The target is a GyrI-like small molecule binding domain-containing protein from Bacillales, and the sequence used here may be a single domain of it. The site combines a helical face, carrying both hydrophobic and charged side chains, with the long loop at the target's C-terminal end.

Target sequence: MEIVIETILNIEGNRGLRRGTFHVLDREFKKNPTFTAAVTAYEWIQSQIRESGFRQTVIEKVTWNENNDITEDVKQIRPIIKDDLPF

The starting design is a helical minibinder of 91 residues: SKRLKEKKEWADRLASKMYYLFMRAVVKGKLPNFEEEIRKGFSPSSRKVFDLVDKDKLEKIRKKKDKPPLELVKEFEKIFKGVLDDFVKNN

A model of the two together, with the target as the first chain:
Amino acid sequence: MEIVIETILNIEGNRGLRRGTFHVLDREFKKNPTFTAAVTAYEWIQSQIRESGFRQTVIEKVTWNENNDITEDVKQIRPIIKDDLPF
Amino acid sequence: SKRLKEKKEWADRLASKMYYLFMRAVVKGKLPNFEEEIRKGFSPSSRKVFDLVDKDKLEKIRKKKDKPPLELVKEFEKIFKGVLDDFVKNN
Repeated sequence: MEIVIETILNIEGNRGLRRGTFHVLDREFKKNPTFTAAVTAYEWIQSQIRESGFRQTVIEKVTWNENNDITEDVKQIRPIIKDDLPF
Repeated sequence: SKRLKEKKEWADRLASKMYYLFMRAVVKGKLPNFEEEIRKGFSPSSRKVFDLVDKDKLEKIRKKKDKPPLELVKEFEKIFKGVLDDFVKNN
């Protein structure tokens, strides 16, 4: 099935709204729609940050299908960060 | 010391990345292959540390496929943090 994710990100003071359509697995989404949507949104937000050149980004609002606010659920997902061994 | 702090911060980053990669494997319907889905998401040096996880413990998690994903990822995080703590102490 498909869901529509909207993000409002503030990238170094520039607020932007983006909207995307994403495939999710029916079985996984029905088990836990918030979890599935939050992980999908988080992955997309990380790609947006990467496209910006890893600029400072504040996650202001994240929804799926317009009315399902998952902002706090997305914020709880830890950022993908550089993992090279420092020693 | 500063060196120990850097190692612990690296360990926290690895645990956080593993947590995300596990959750991604779940939502992509790849839970039976979660080990490989996580492993391929690490840098080569960190992959060697991930490979230290006891395969019997991984199998126990794999057998619990009917449990809620958040319960499974927290269980695996505990296992992986143990490996990271040992690695930091011995290196």

All structures here are computed rather than measured, so every effect on binding should be read as a prediction. Each mutant is made from the current lead and compared with it, beginning with the starting design, and every change is in the binder.

What does Ser46His do in helix 3?

Prediction: The change is neutral in the ranking, and the starting design remains the current lead. Ser46 hydrogen bonds to both the backbone and the side chain of target Asp83, whereas histidine makes no lasting contact. Binder Trp10 and Ser43 each lose a hydrogen bond to that aspartate too, and binder Leu14 no longer rests against it. The contacts do not explain why these losses are tolerated.

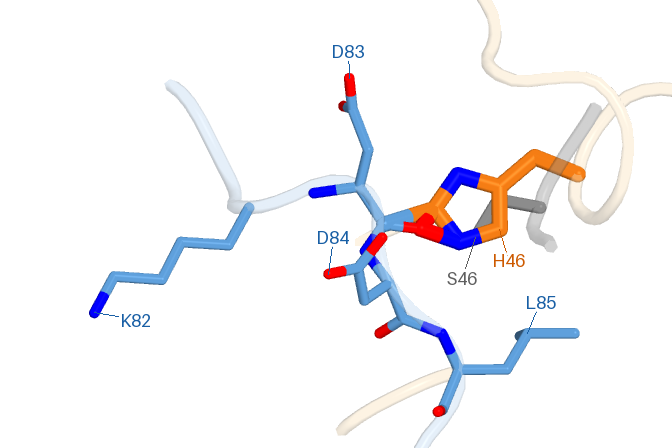
Ser46His is shown with the old side chain in gray, the new one in orange, and target Lys82, Asp83, Asp84 and Leu85 in blue. Dashes in these pictures mark polar contacts in a single prediction; the text goes by what most predictions agree on, which may be fewer bonds.

How does Val27Leu, in helix 1, compare with the current lead?

Prediction: It ranks worse, so valine stays. Val27 sits against target Phe35, Thr36 and Val39 on the helical face. The mutant cannot be placed reliably on the target, leaving its contacts unknown. Leucine is also hydrophobic but reaches farther, which suggests that this spot has little spare room.

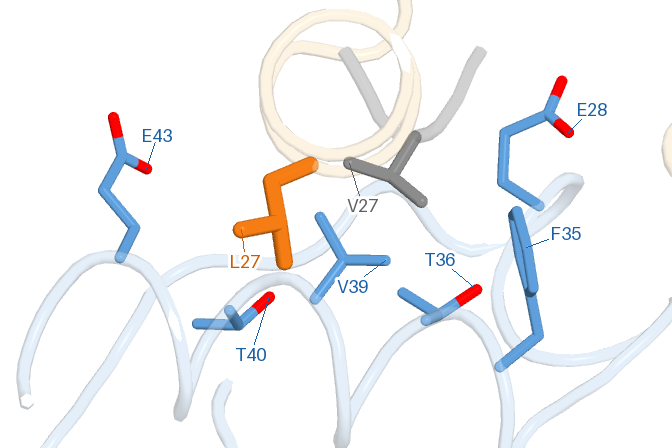
Val27Leu is laid onto the current lead's pose, beside target Phe35, Thr36 and Val39.

What follows from Glu77Gln in helix 5?

Prediction: This change is predicted to impair binding and is dropped. Glu77 forms a salt bridge with target Arg78, and with glutamine in its place the modelled complex is uncertain. Since glutamine has nearly the same size and can still hydrogen bond, the missing negative charge is the likely cause.

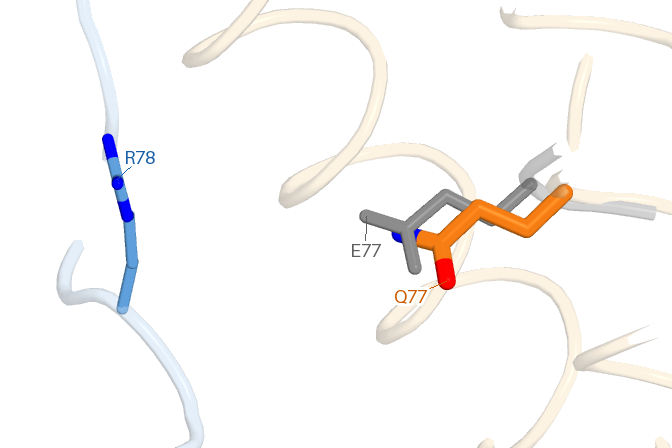
Glu77Gln appears with target Arg78.

How does the binder fare with Met23Gln in helix 1?

Prediction: The mutant ranks far worse and is set aside. Met23 lies against target Phe35 and Ile77, spanning the helical face and the beginning of the terminal loop. No dependable binding arrangement emerges for the mutant. Glutamine is about as long as methionine, but its amide needs hydrogen bond partners, which this greasy surface probably cannot supply.

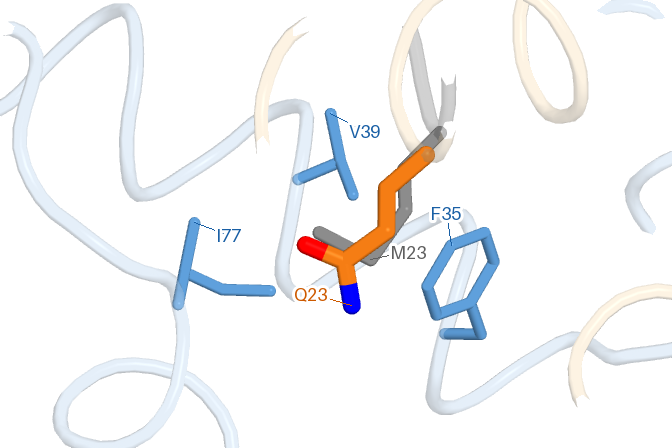
Met23Gln is shown among target Phe35, Val39 and Ile77.

Back at position 27, what is the effect of Val27Phe?

Prediction: It is predicted to be strongly deleterious, and the starting design still leads. Valine's fit against target Phe35, Thr36 and Val39 gives way to a complex too uncertain to interpret. Taken with the leucine mutant, the result points to a size limit, since the larger replacement carries the larger penalty.

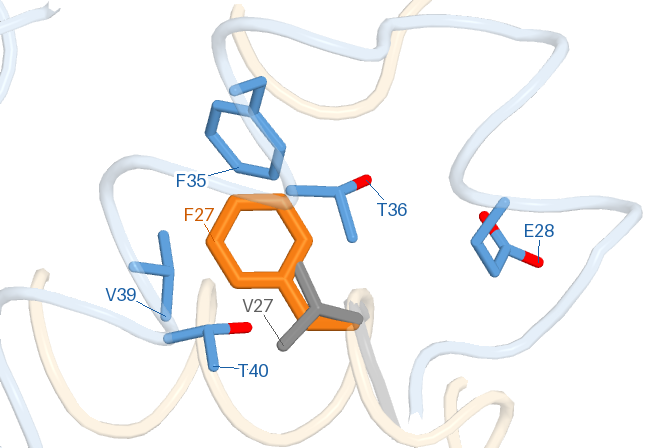
Val27Phe is superimposed on the current lead's pose, with target Phe35, Thr36, Val39 and Thr40.

What happens with Val26Ile/Lys65Ala, one change in helix 1 and the other in a loop?

Prediction: The pair ranks better and becomes the current lead. Ile26 leans on target Phe35 as valine did, with an extra carbon to offer the ring. Lys65 had no persistent contact, while Ala65 just grazes target Lys31, and binder Ser16 stops packing against target Arg78. Fuller coverage of the ring could help, as could removing a positive charge near a target lysine, but neither change is tested alone.

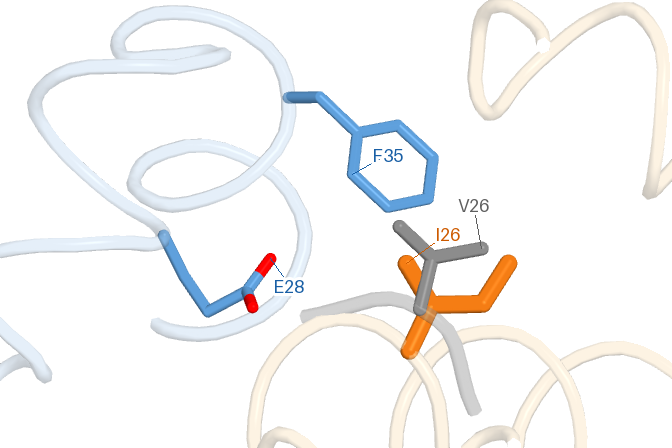
Val26Ile is drawn with target Glu28 and Phe35.

With those changes carried forward, where does Tyr19Arg in helix 1 rank?

Prediction: It ranks better, and Arg19 joins the current lead. The tyrosine had no regular partner on the target, but arginine hydrogen bonds to the backbone of target Gln76. A salt bridge also appears between binder Lys28 and target Glu43. Arginine's long, flexible side chain is well suited to reaching a backbone carbonyl, and the added polar contacts plausibly account for the gain.

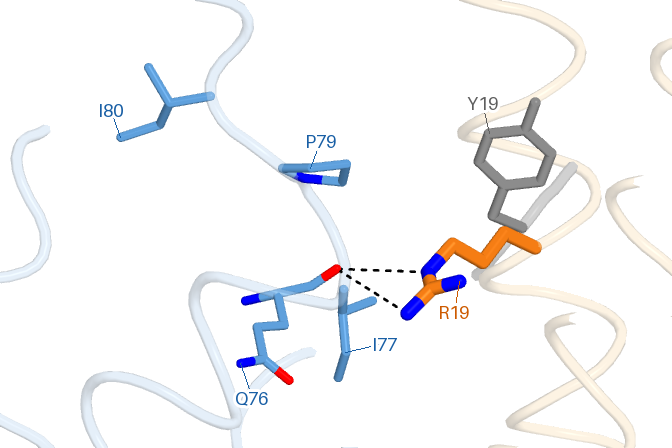
Tyr19Arg is shown near target Gln76, Ile77, Pro79 and Ile80.

What comes of Asp12Met/Gly29Ile, in helix 1 and the loop after it?

Prediction: Together they are predicted to impair binding severely, and neither is kept. In the current lead, Asp12 only brushes target Phe87, and Gly29 lightly meets target Leu25 and Glu28. The mutant has no trustworthy placement. Glycine allows backbone turns that isoleucine resists, so the loop may be strained, although the change at position 12 could also be responsible.

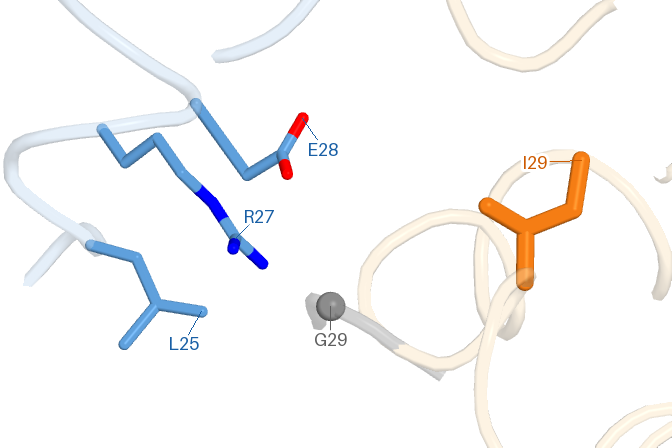
Gly29Ile is overlaid on the current lead's pose, next to target Leu25, Arg27 and Glu28.

How does Lys8Thr, early in helix 1, affect the design?

Prediction: The mutant ranks about the same, so Lys8 is retained. Neither lysine nor threonine holds a contact with the target. Although helix 1 supplies much of the interface, this position appears to lie outside it.

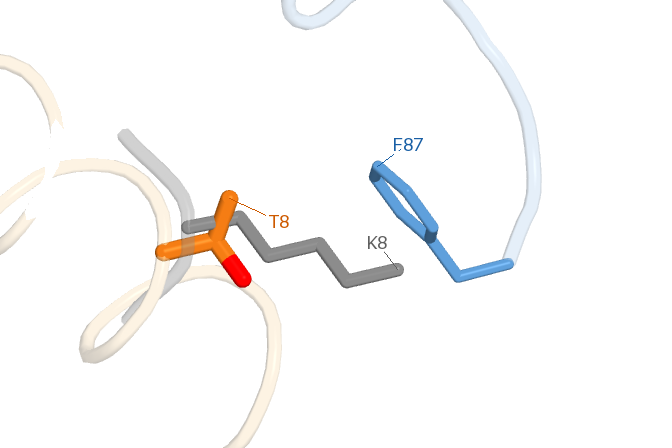
Lys8Thr is pictured with target Phe87.

What do the neighbouring helix 1 changes Phe22Ile/Met23Gln do?

Prediction: They are predicted to be highly deleterious, leaving the current lead in place. Position 22 has no stable target contact with either side chain. Met23 reaches target Phe35, Val39 and Ile77, but Gln23 keeps only Phe35, and binder Arg19 loses its bond to target Gln76. New hydrogen bonds from binder Ser43 to target Asp83 and Asp84, and from binder Ser45 to the backbone of target Leu85, do not compensate. The earlier Met23Gln mutant makes glutamine the main suspect, though Phe22Ile may contribute.

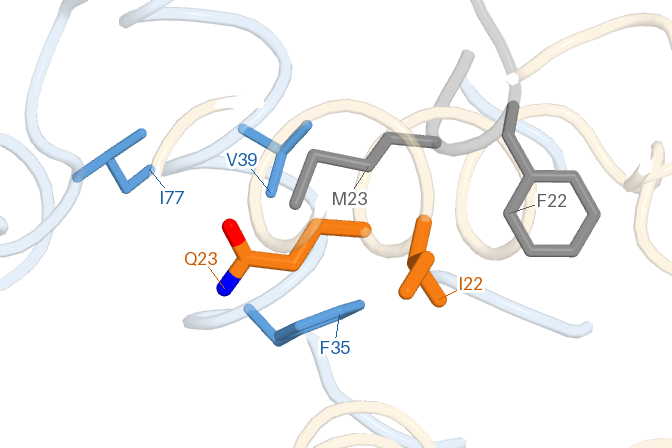
Phe22Ile/Met23Gln is shown with target Phe35, Val39 and Ile77.

Turning to helix 5, what is the outcome of Pro69Asp?

Prediction: This mutant ranks worse, and proline is kept. Pro69 nestles against target Asn32 and Phe35, while aspartate maintains no contact. Binder Tyr20 gains a hydrogen bond to target Glu43, and binder Arg24 settles against the same glutamate, without offsetting the loss. A compact nonpolar ring probably suits the target's aromatic surface better than a carboxylate that prefers water.

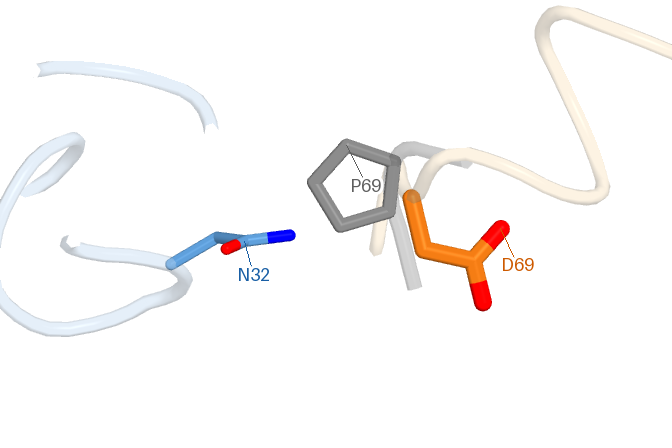
Pro69Asp appears beside target Asn32, with the current lead laid onto the mutant's pose.

Where does Lys8Leu/Val27Phe, with both changes in helix 1, place?

Prediction: It ranks far worse and is not carried forward. Lys8 had no sustained contact, whereas Val27 lay against target Phe35, Thr36 and Val39. How the mutant would sit on the target is unresolved. Because Val27Phe alone fared similarly and position 8 accepted threonine, crowding by phenylalanine is the simplest reading.

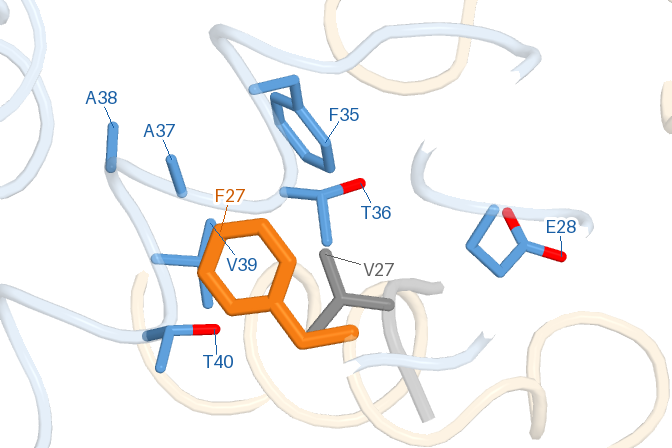
Val27Phe is placed on the current lead's pose, alongside target Glu28 and the stretch from Phe35 to Thr40.

What does Leu70Thr do in helix 5?

Prediction: The change is predicted to improve binding and enters the current lead. Leu70 pressed against target Phe35, while the smaller threonine only skims target Asn32 and Phe35. Meanwhile, the backbone of binder Ala65 gains a hydrogen bond to target Lys31. Less bulk here may let the nearby binder loop settle against the target, making a hydrophobic contact worth giving up.

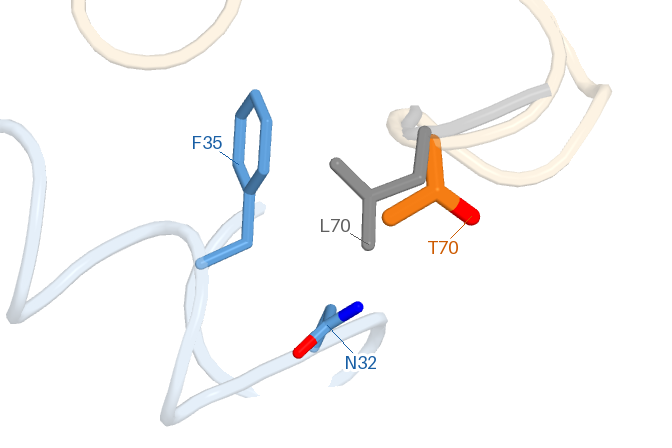
Leu70Thr is drawn with target Asn32 and Phe35, with the preceding binder laid onto the mutant's pose.

How does the design respond to Tyr20Arg in helix 1?

Prediction: The mutant ranks far worse, so Tyr20 stays. Tyrosine lies among target Tyr42, Ile77 and Ile80, and arginine retains only Tyr42. Binder Trp10 also loses a hydrogen bond to the backbone of target Asp84, binder Lys17 its contact with target Ile80, and binder Lys28 its salt bridge to target Glu43, although binder Arg24 gains packing against that glutamate. A broad aromatic ring seems to fill this hydrophobic patch in a way that a slender, charged side chain cannot.

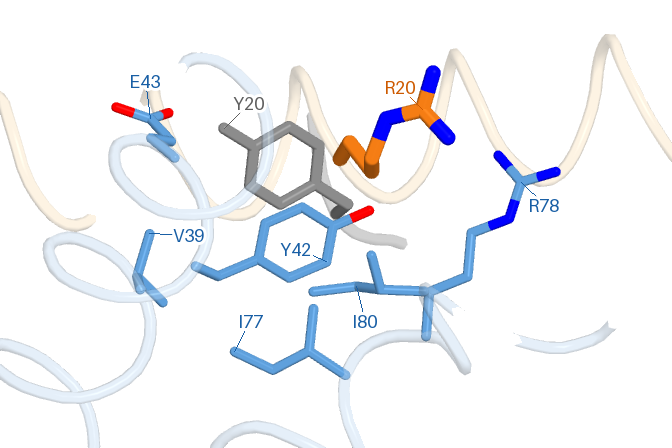
Tyr20Arg is shown among target Tyr42, Glu43, Ile77, Arg78 and Ile80.

What is the effect of Phe42Leu, in the loop before helix 3?

Prediction: It is predicted to be beneficial, and the mutant becomes the current lead. Binder Phe42 rested against target Asp83, which leucine hardly reaches. The contacts alone do not explain the gain. One possibility is that a smaller side chain leaves the charged aspartate more room for water and polar partners.

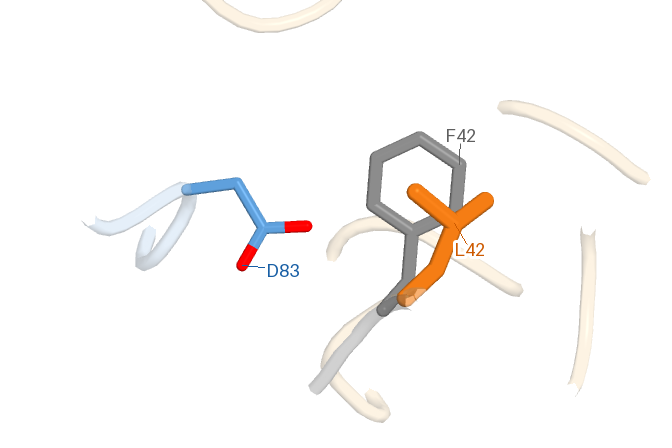
Phe42Leu is pictured beside target Asp83.

How does Asn91Met, at the binder's C-terminus, compare?

Prediction: This change is predicted to be neutral and is not adopted. In the current lead, Asn91 makes only glancing contact with target Phe87, and methionine finds no consistent partner. A chain end may be too mobile to hold a hydrophobic side chain against the target.

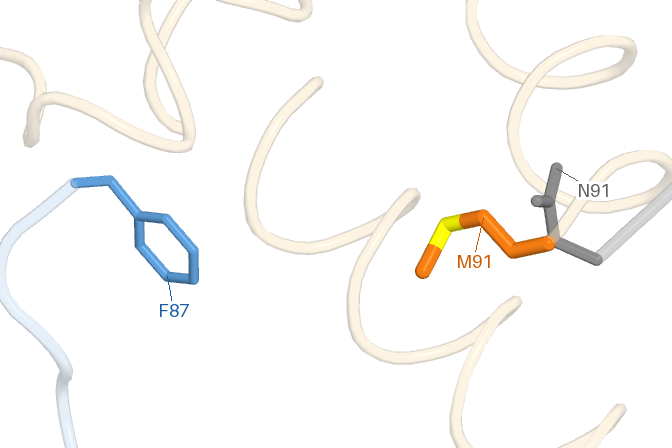
Asn91Met appears with target Phe87.

The best design overall carries Tyr19Arg/Val26Ile/Phe42Leu/Lys65Ala/Leu70Thr. It ranks far better than the starting design, and its interface is modelled with confidence.

Final sequence: SKRLKEKKEWADRLASKMRYLFMRAIVKGKLPNFEEEIRKGLSPSSRKVFDLVDKDKLEKIRKKADKPPTELVKEFEKIFKGVLDDFVKNN

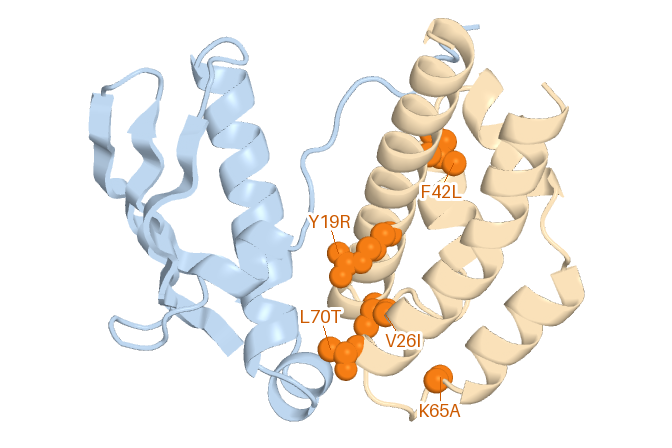
The whole final complex is shown with the target in pale blue, the binder in pale orange, and the side chains that differ from the start as orange spheres.

The predictions favor a binder that lays closely fitted hydrophobic side chains over target Phe35, Val39, Tyr42 and Ile77. On binder helix 1, that means an aromatic ring at position 20, a flexible nonpolar chain such as methionine at 23, and a small branched valine at 27. Around target Phe35, they favor proline at binder position 69 and threonine over leucine at 70, with binder Ile26 and Ala65 supported as a pair. The preferred polar contacts border this patch: binder Arg19 to the backbone of target Gln76, binder Arg24 and Lys28 to target Glu43, and a negative charge at binder position 77, although its salt bridge to target Arg78 is not among the final contacts.

Along the target's tail, binder Lys7, Trp10, Ser45 and Phe87 cover the stretch from target Leu85 to Phe87, though none of them is varied here. Binder Lys17, Ser43 and Ser46 give target Asp83 polar partners, with histidine tolerated at 46 and leucine preferred to phenylalanine at 42. The single changes at binder positions 8 and 91 make little difference. The predictions argue against extra bulk at 27, polar or charged replacements at 20, 23 and 69, removal of the charge at 77, and the Asp12Met/Gly29Ile combination.